Scientist: What surface does this nanobody cover on its target, a bacterial nucleotidyltransferase?

Colleague: A helical patch mixing hydrophobic side chains with glutamates, plus loop residues near both ends of the chain. The structures and outcomes here are all computed, and none rests on a binding measurement.

Scientist: Here are the sequences, each numbered sequentially, with no antibody numbering scheme.

Target: MKPIHTEEVQRILILLQLDAQRLMERIKKREKEYLHRFNISRTRSHFKDIFANRYEEISISTLKNISEEVIISADNFYTQADNLHWYFKQTEDMGVAAEDYCAKTICDIQAAYNTLTAFLRAEITGETE

Starting nanobody: QVQLVESGGGSAQPGGSLRLSCAVSGSNLNARLMGWFRQAPGKQRELVARIRKSRGSTNYADSVKGRFTISRDNGWNTVYLQSNSLKPEDSAVYYCNVYVLNLPEMTVYEYWGQGTQVTVSS

This is the structural model for those sequences.
């Protein structure tokens, strides 16, 4: 059984998996805390910390070495996370409607994350005969 | 609409074999990852085996390596799990899982089967 990628590509896939995992954890763990701070202090500065990621640092030339399904699923996941970040930057009222939107959107982000990690794990650990 | 139809489950004696099948309905599907998960009562669903369309690479849970073989038809419309040397701990509901890539929309869809019971006598 042989690994399907070079050591360098393997490390890129692992980095992407770790970055996605930490972003998902921050979104889920801190959602209520950060919405509460906005409703009390009317500040948005904490959202930048939640949505920070290293994906935007990965060059297009690096991405050419990974599969279509990983590229597309990563784009879907990070785009949905960015859409939630944009929602927080633009929304004037963070009441009940914002909480409902966040809960629904976080479920969608979780689904995109699960898809991305399924592809990443298959590509990282796959073996050929 | 995409539908997954599982078959081949049932009862077996220890050391016996079963062949599970999962037919994926739909025309022009671009399935990229197909696999089998299982869930025993009181336990979390766990990966059993996956096969990736790109290069045909496979992954197996350590508990089934050497005993189970995942495969597919030439058209990537059916995925199989040949389950040999069955043990009582292999008893579970087995679920088919498929990811389909839609390139025009740049989206991925995940599908799950309804599950098929495998029971190995203790």
């Amino acid at each position: 059984m042989k690994p399907i990628h070079t050591e360098e590509v393997q490390r890129i896939l692992i980095l992407l998996q770790l970055d996605a995992q930490r972003l998902m954890e921050r979104i889920k763990k801190r959602e209520k805390e950060y919405l509460h701070r906005f409703n009390i202090s009317r500040t948005r500065s904490h959202f930048k910390d939640i949505f920070a990621n290293r994906y935007e640092e990965i060059s297009i030339s690096t991405l050419k070495n990974i599969s279509e399904e990983v590229i597309i699923s990563a784009d879907n996941f990070y785009t949905q996370a960015d859409n939630l970040h944009w929602y927080f930057k633009q929304t004037e009222d963070m009441g009940v409607a914002a909480e409902d939107y966040c809960a629904k959107t976080i479920c969608d982000i979780q689904a995109a994350y699960n898809t991305l990690t399924a592809f990443l794990r298959a590509e990282i650990t796959g073996e050929t005969e | 609409q995409v539908q997954l139809v599982e078959s081949g489950g049932g009862s077996a004696q220890p050391g016996g074999s079963l062949r599970l099948s999962c037919a994926v309905s739909g025309s022009n599907l671009n399935a990229r990852l197909m696999g089998w998960f299982r869930q025993a009562p009181g336990k979390q669903r766990e990966l059993v085996a996956r096969i990736r369309k790109s290069r045909g690479s496979t992954n197996y849970a350590d508990s089934v390596k050497g005993r189970f073989t995942i495969s597919r038809d030439n058209g990537w419309n059916t995925v199989y799990l040949q389950s040999n040397s069955l043990k009582p701990e292999d008893s579970a509901v087995y679920y088919c899982n498929v990811y389909v890539l839609n390139l025009p929309e740049m989206t991925v869809y995940e599908y799950w089967g309804q599950g098929t019971q495998v029971t190995v006598s203790s």

One mutant swaps binder Thr58 to Ser and Tyr99 to Phe. Thr58, in CDR2, makes a backbone-to-backbone hydrogen bond with target Glu127; Tyr99, in CDR3, lies against target Thr115, Ala118 and Phe119. Is it predicted to bind more strongly or more weakly?

Colleague: Much more weakly, with no reliable docked arrangement. The swaps remove a methyl and a hydroxyl, and either loss could matter. The starting design remains the incumbent, our best so far.

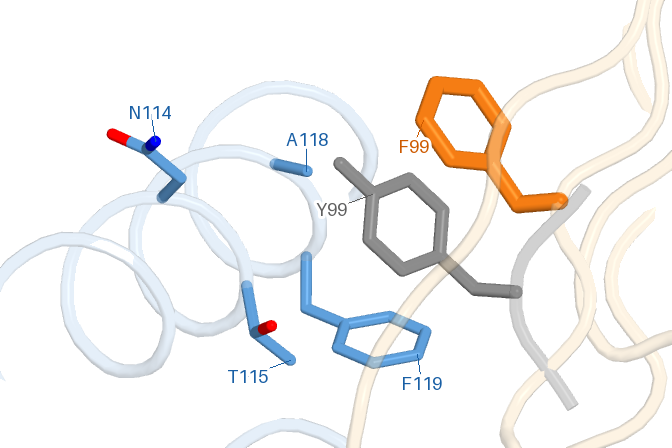
Tyr99 to Phe, old side chain gray and new orange, with target Asn114, Thr115, Ala118 and Phe119 in blue. Dashes in these pictures mark polar contacts in a single prediction; the discussion ignores those that don't recur across predictions.

Scientist: Binder Arg55, in CDR2, rests on target Ile4 and hydrogen-bonds to its backbone. Briefly, Arg55 to Glu and predicted binding?

Colleague: It impairs it severely, leaving no convincing complex. Glutamate cannot donate that hydrogen bond, and nearby target Glu123 probably repels it.

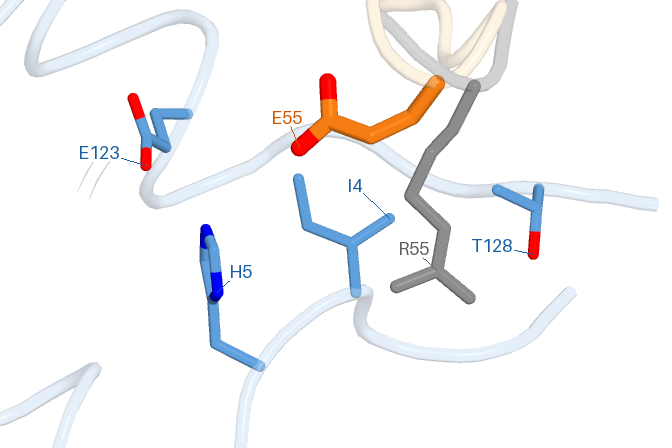
Arg55 to Glu, laid onto the earlier pose, with target Ile4, His5, Glu123 and Thr128.

Scientist: Binder Thr107, in CDR3, grazes target Ile72 and Asn76. What verdict for Thr107 to Arg?

Colleague: Favourable; predicted binding rises, and this becomes the incumbent. Arg107 only brushes Ile72, and binder Arg52 loses its salt bridge to target Glu69, so contacts don't explain the gain. Positive charge may suit this acidic surface.

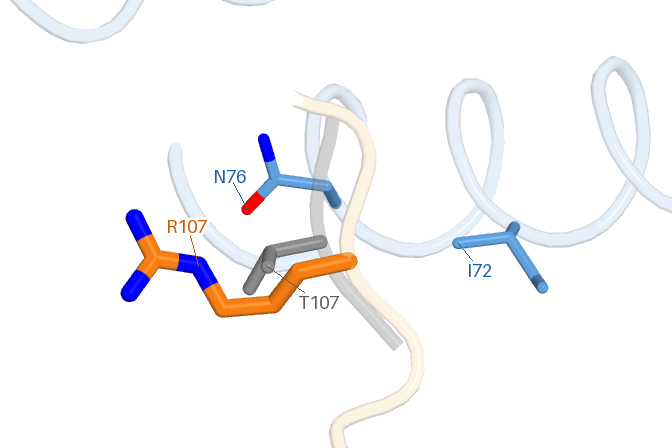
Thr107 to Arg, with target Ile72 and Asn76.

Scientist: Take binder Thr58 to Asn, at the backbone link to target Glu127. Stronger or weaker than the incumbent?

Colleague: Weaker, by prediction. Asn58 keeps no lasting contact with the target. Threonine's branched side chain favours an extended backbone, which may position that bond.

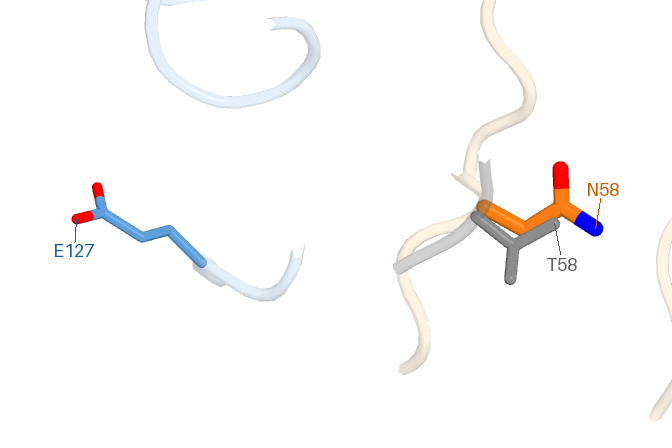
Thr58 to Asn, with target Glu127.

Scientist: What does Tyr99 to Leu do, replacing the binder's ring over target Thr115, Ala118 and Phe119?

Colleague: It sharply impairs predicted binding, and no dependable placement emerges. Leucine is hydrophobic but lacks tyrosine's flat face and hydroxyl, so greasiness alone seems insufficient.

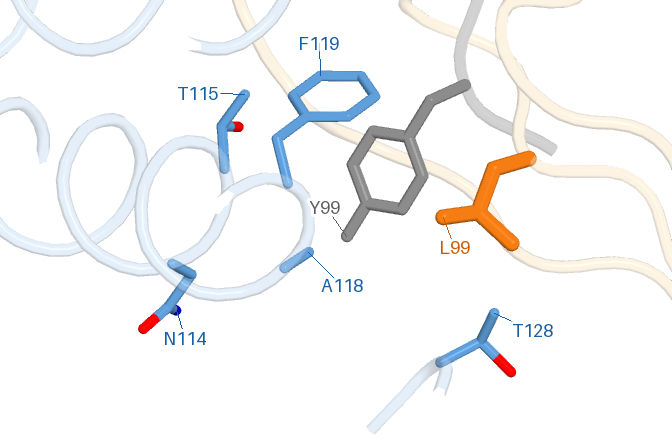
Tyr99 to Leu, with target Asn114, Thr115, Ala118, Phe119 and Thr128.

Scientist: And your verdict on binder Thr58 to Ser alone, again at the bond with target Glu127?

Colleague: Unfavourable; computed binding falls. Ser58 merely skims Gly126 and Glu127, though binder Arg50 gains a hydrogen bond to target Ala118's backbone and binder Arg55 reaches target Thr128. Serine, like asparagine, lacks threonine's branching. The milder drop suggests Phe99 contributed to the earlier collapse, although that mutant lacked Arg107.

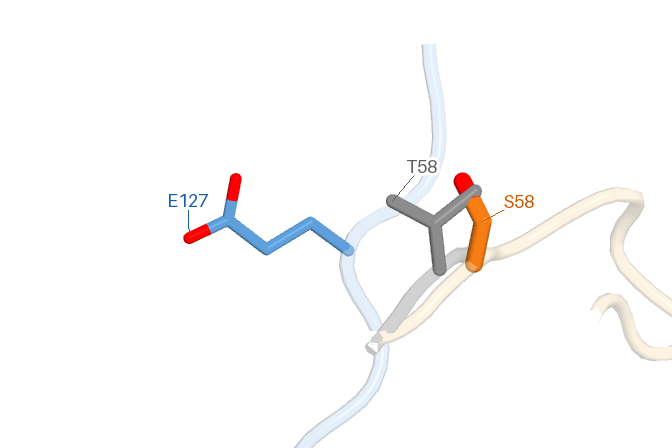
Thr58 to Ser, with target Glu127.

Scientist: Binder Val108, in CDR3, sits against target Thr115 and Phe119. Is Val108 to Met stronger or weaker?

Colleague: Neither; it is predicted to bind about equally. Met108 keeps both contacts and reaches Glu69. Binder Arg32 picks up target Phe119 while binder Leu33 loses target Ala122, perhaps an even trade. Valine stays.

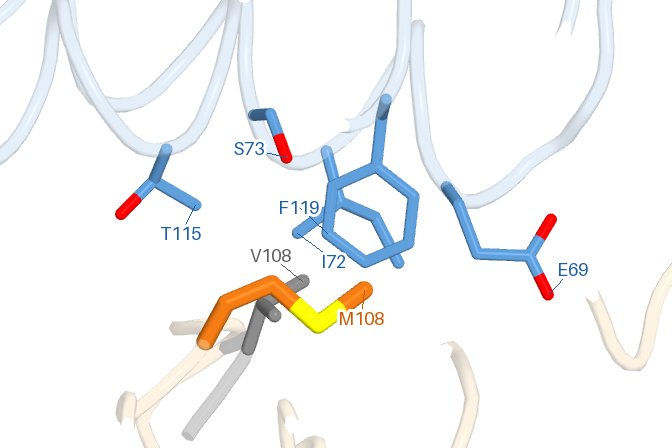
Val108 to Met, with target Glu69, Ile72, Ser73, Thr115 and Phe119.

Scientist: Binder Ser57, in CDR2, leans on target Gly126 and Glu127. Briefly, Ser57 to Ile?

Colleague: No real predicted effect, so serine stays. Ile57 touches Ile4, Glu123 and Gly126, and binder Arg52 bonds with target Ser67 and Glu69. But binder Leu33 and Arg52 leave target Ala122, and binder Asn59 loses its bond to target Thr125's backbone. The changes seem to cancel.

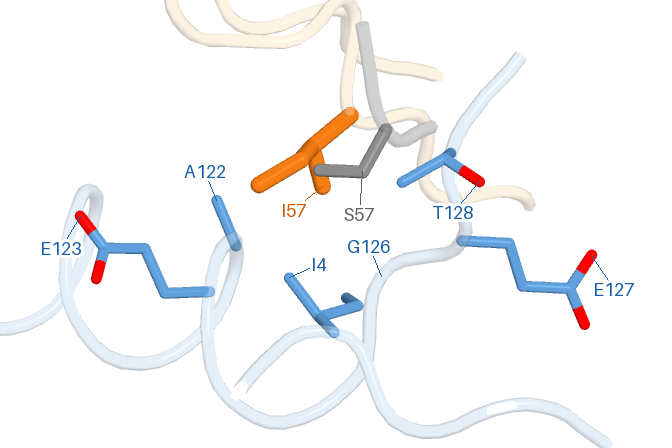
Ser57 to Ile, with target Ile4, Ala122, Glu123, Gly126, Glu127 and Thr128.

Scientist: Binder Asn59, in CDR2, hydrogen-bonds to target Thr125's side chain and backbone, and Tyr99 covers the patch around target Ala118. What verdict for Asn59 to Val with Tyr99 to His?

Colleague: Strongly unfavourable; predicted binding plunges, with no credible complex. Valine's side chain cannot hydrogen-bond, and histidine is smaller and more polar than tyrosine. Either could be responsible.

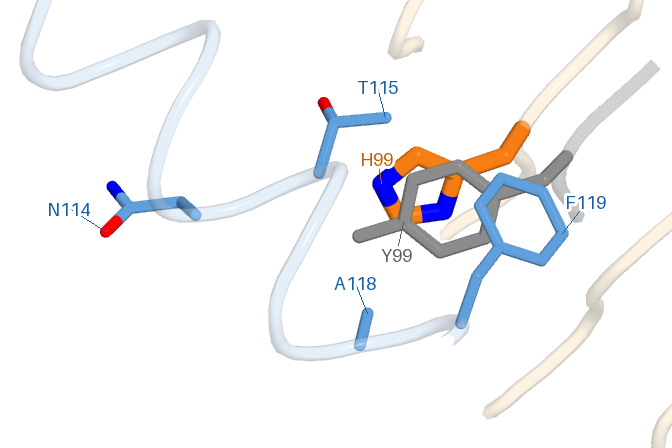
Tyr99 to His, with target Asn114, Thr115, Ala118 and Phe119.

Scientist: Back at binder Ser57, against target Gly126 and Glu127, is Ser57 to Phe stronger or weaker?

Colleague: Predicted weaker. Phe57 keeps those contacts and adds Thr128. Binder Arg32 and Leu101 gain target Phe119 and Glu68 respectively, while binder Arg52 leaves target Ala122. Since isoleucine is tolerated, a rigid ring may be too bulky for this polar loop.

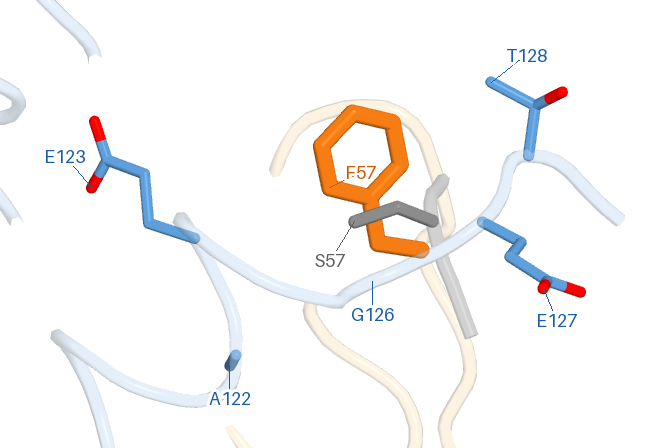
Ser57 to Phe, with target Ala122, Glu123, Gly126, Glu127 and Thr128.

Scientist: Binder Arg32, in CDR1, forms salt bridges with target Glu68 and Glu69, while Lys53, in CDR2, has no persistent partner. What does Arg32 to Ser with Lys53 to Val do?

Colleague: It improves predicted binding, giving a new incumbent. Ser32 hydrogen-bonds to Glu69 and nestles against it and Phe119; Val53 makes no stable contact. Binder Leu101 gains target Glu69, and binder Arg52 loses target Ala122. Exposed salt bridges often contribute little, and serine may fit more snugly, but neither swap can be credited separately.

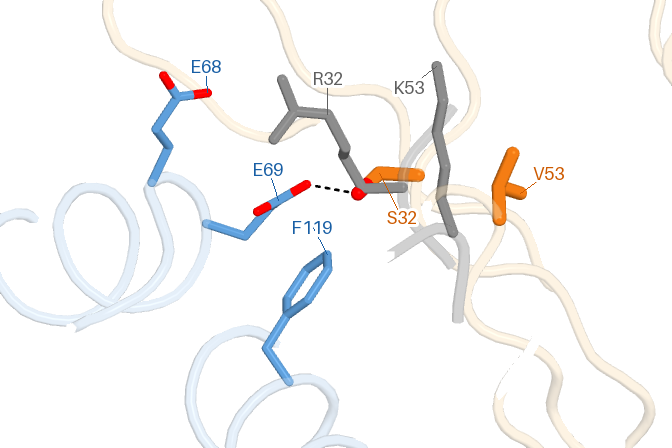
Arg32 to Ser and Lys53 to Val, with target Glu68, Glu69 and Phe119.

Scientist: Binder Leu33, in CDR1, covers target Ala118, Phe119 and Ala122, and Arg107 brushes target Ile72. Your verdict on Leu33 to Asn with Arg107 to Asn?

Colleague: Very unfavourable; computed binding drops steeply and the docking is unresolved. A polar amide on that hydrophobic patch is the likelier cause, though the helpful arginine goes too.

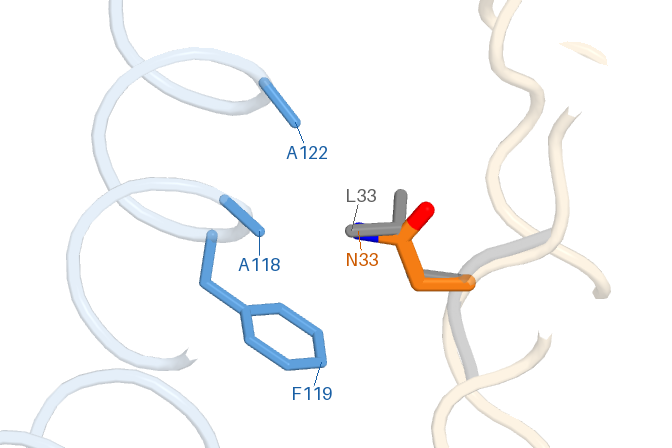
Leu33 to Asn, laid onto the earlier pose, with target Ala118, Phe119 and Ala122.

Scientist: With binder Tyr99 spanning target Thr115, Ala118 and Phe119, is Tyr99 to Val stronger or weaker?

Colleague: Far weaker in the prediction, with no settled binding mode. Like leucine, valine probably cannot fill the space tyrosine occupies.

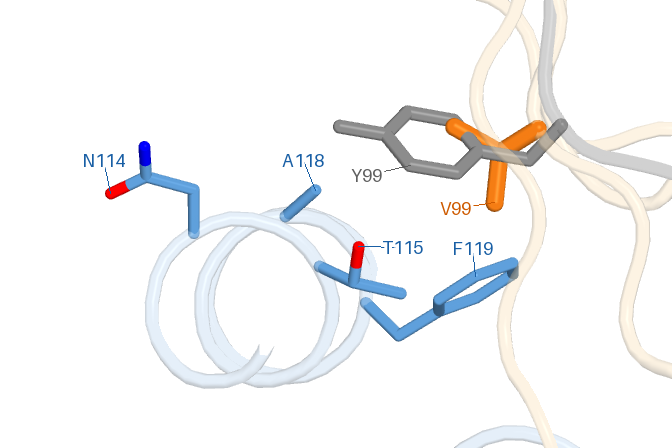
Tyr99 to Val, laid onto the earlier pose, with target Asn114, Thr115, Ala118 and Phe119.

Scientist: Briefly, binder Tyr99 to His, on that same patch, with Leu101 to Phe, where CDR3 touches target Glu69?

Colleague: It badly impairs predicted binding, and no trustworthy complex forms. Phe101's share is unknown, but every mutant lacking Tyr99 fares this way, suggesting both its large ring and its hydroxyl matter.

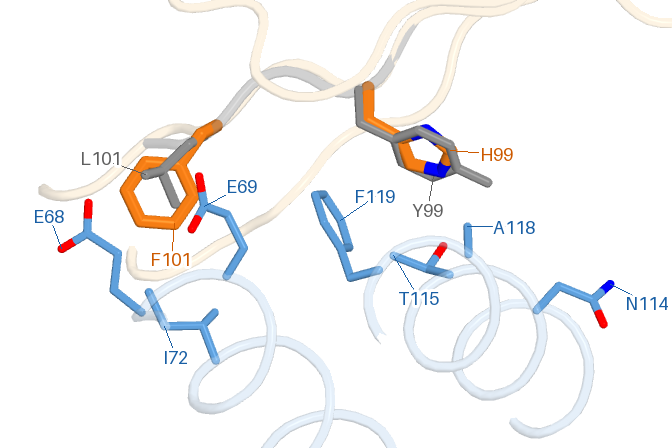
Tyr99 to His and Leu101 to Phe, with target Glu68, Glu69, Ile72, Asn114, Thr115, Ala118 and Phe119.

Scientist: In the incumbent, binder Arg52, in CDR2, bridges to target Glu123 and, once again, Glu69. What verdict for Arg52 to Leu?

Colleague: Favourable; predicted binding goes up, and this becomes the incumbent. Leu52 settles onto Phe119, Ala122 and Glu123. Binder Arg55 takes over the Glu123 salt bridge and binder Ser57 meets target Glu127, though binder Ser32 loses its Glu69 hydrogen bond and binder Arg50 leaves target Ala118. Burying hydrophobic surface probably outweighs arginine's charge pairing.

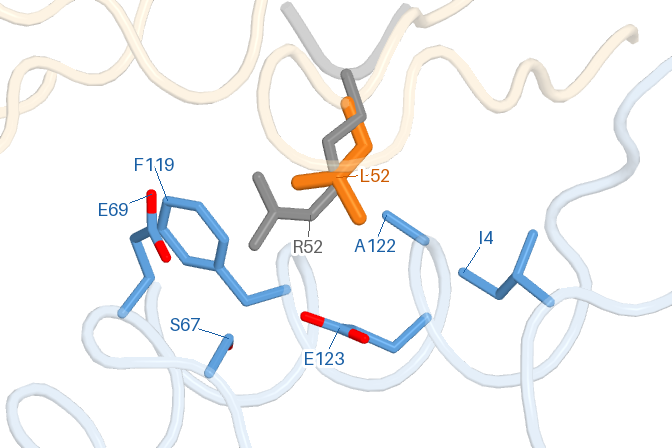
Arg52 to Leu, with target Ile4, Ser67, Glu69, Phe119, Ala122 and Glu123.

Scientist: In CDR3, binder Leu103 touches target Glu68 and Met106 touches target Ile72. Is Leu103 to Arg with Met106 to Leu stronger or weaker?

Colleague: Neither; predicted binding is equivalent, so the incumbent stands. Arg103 forms a salt bridge with Glu68, while Leu106 only skims Ile72. Binder Ser32 regains its Glu69 hydrogen bond, and binder Leu101 reaches Glu68. A gain could be masking a loss.

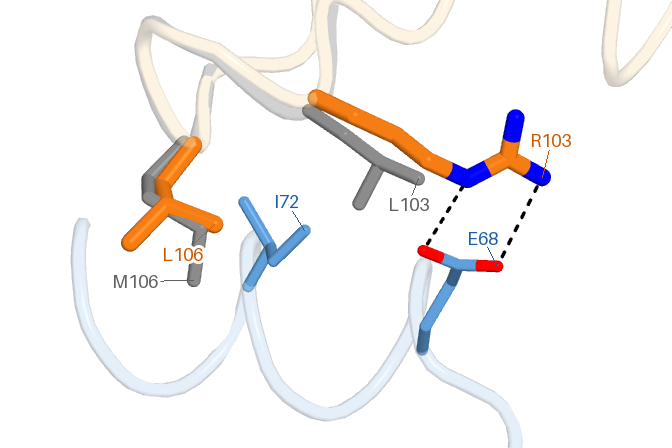
Leu103 to Arg and Met106 to Leu, with target Glu68 and Ile72.

Scientist: Then what does binder Leu103 to Arg do alone, beside target Glu68?

Colleague: It has no appreciable predicted effect, so leucine stays. The salt bridge and Ser32's hydrogen bond appear again, and binder Leu101 shifts from target Glu69 to Glu68. Masking now looks unlikely; the bridge probably just repays the cost of shedding water.

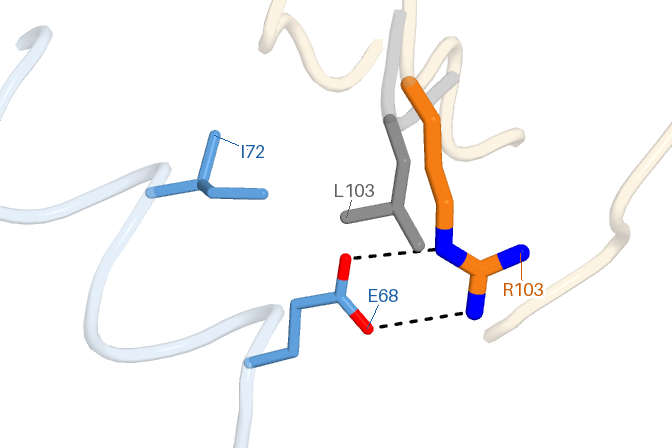
Leu103 to Arg, with target Glu68 and Ile72.

Scientist: Binder Asn30, in CDR1, has no consistent target contact. Your verdict on Asn30 to Ser?

Colleague: Neutral; predicted binding is flat, and asparagine stays. Ser30 also makes no lasting contact, which probably explains it, although binder Ser32 recovers its hydrogen bond to target Glu69.

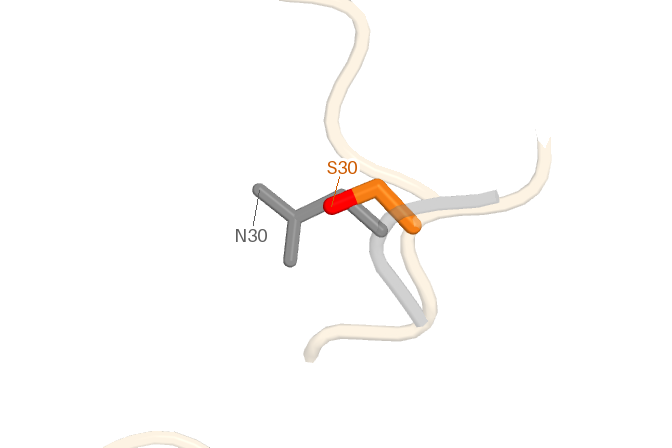
Asn30 to Ser, with no target residue near enough to draw.

Scientist: Which design is best overall?

Colleague: The one carrying Arg32 to Ser, Arg52 to Leu, Lys53 to Val and Thr107 to Arg. It is predicted to bind far better than the start, with moderate confidence in the modelled interface.

Its sequence is: QVQLVESGGGSAQPGGSLRLSCAVSGSNLNASLMGWFRQAPGKQRELVARILVSRGSTNYADSVKGRFTISRDNGWNTVYLQSNSLKPEDSAVYYCNVYVLNLPEMRVYEYWGQGTQVTVSS

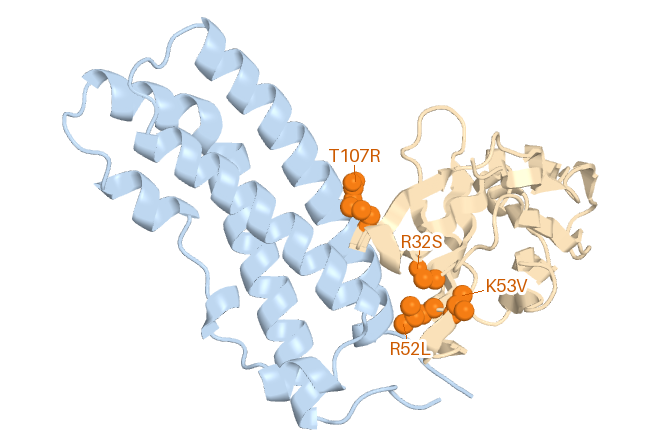
The final complex, target pale blue and binder pale orange, with side chains that differ from the start as orange spheres.

Scientist: So what does this target want from a binder?

Colleague: The predictions favour hydrophobic cover over target Thr115, Ala118, Phe119 and Ala122, supplied by binder Leu33, Leu52, Val108 and especially Tyr99. Along the target's terminal loop, they favour binder Thr58 for the backbone bond to Glu127, and retain Asn59 against Thr125, though that position never changes alone. They also favour binder Arg55 near target Ile4 and Glu123, Arg107 at the edge, and Ser32 together with Val53.

They argue against replacing binder Tyr99 or Thr58, an acid at 55, an aromatic ring at 57, and probably a polar residue at 33. Salt bridges to target Glu68 and Glu69 appear dispensable, so close hydrophobic packing is the better predicted route to stronger binding.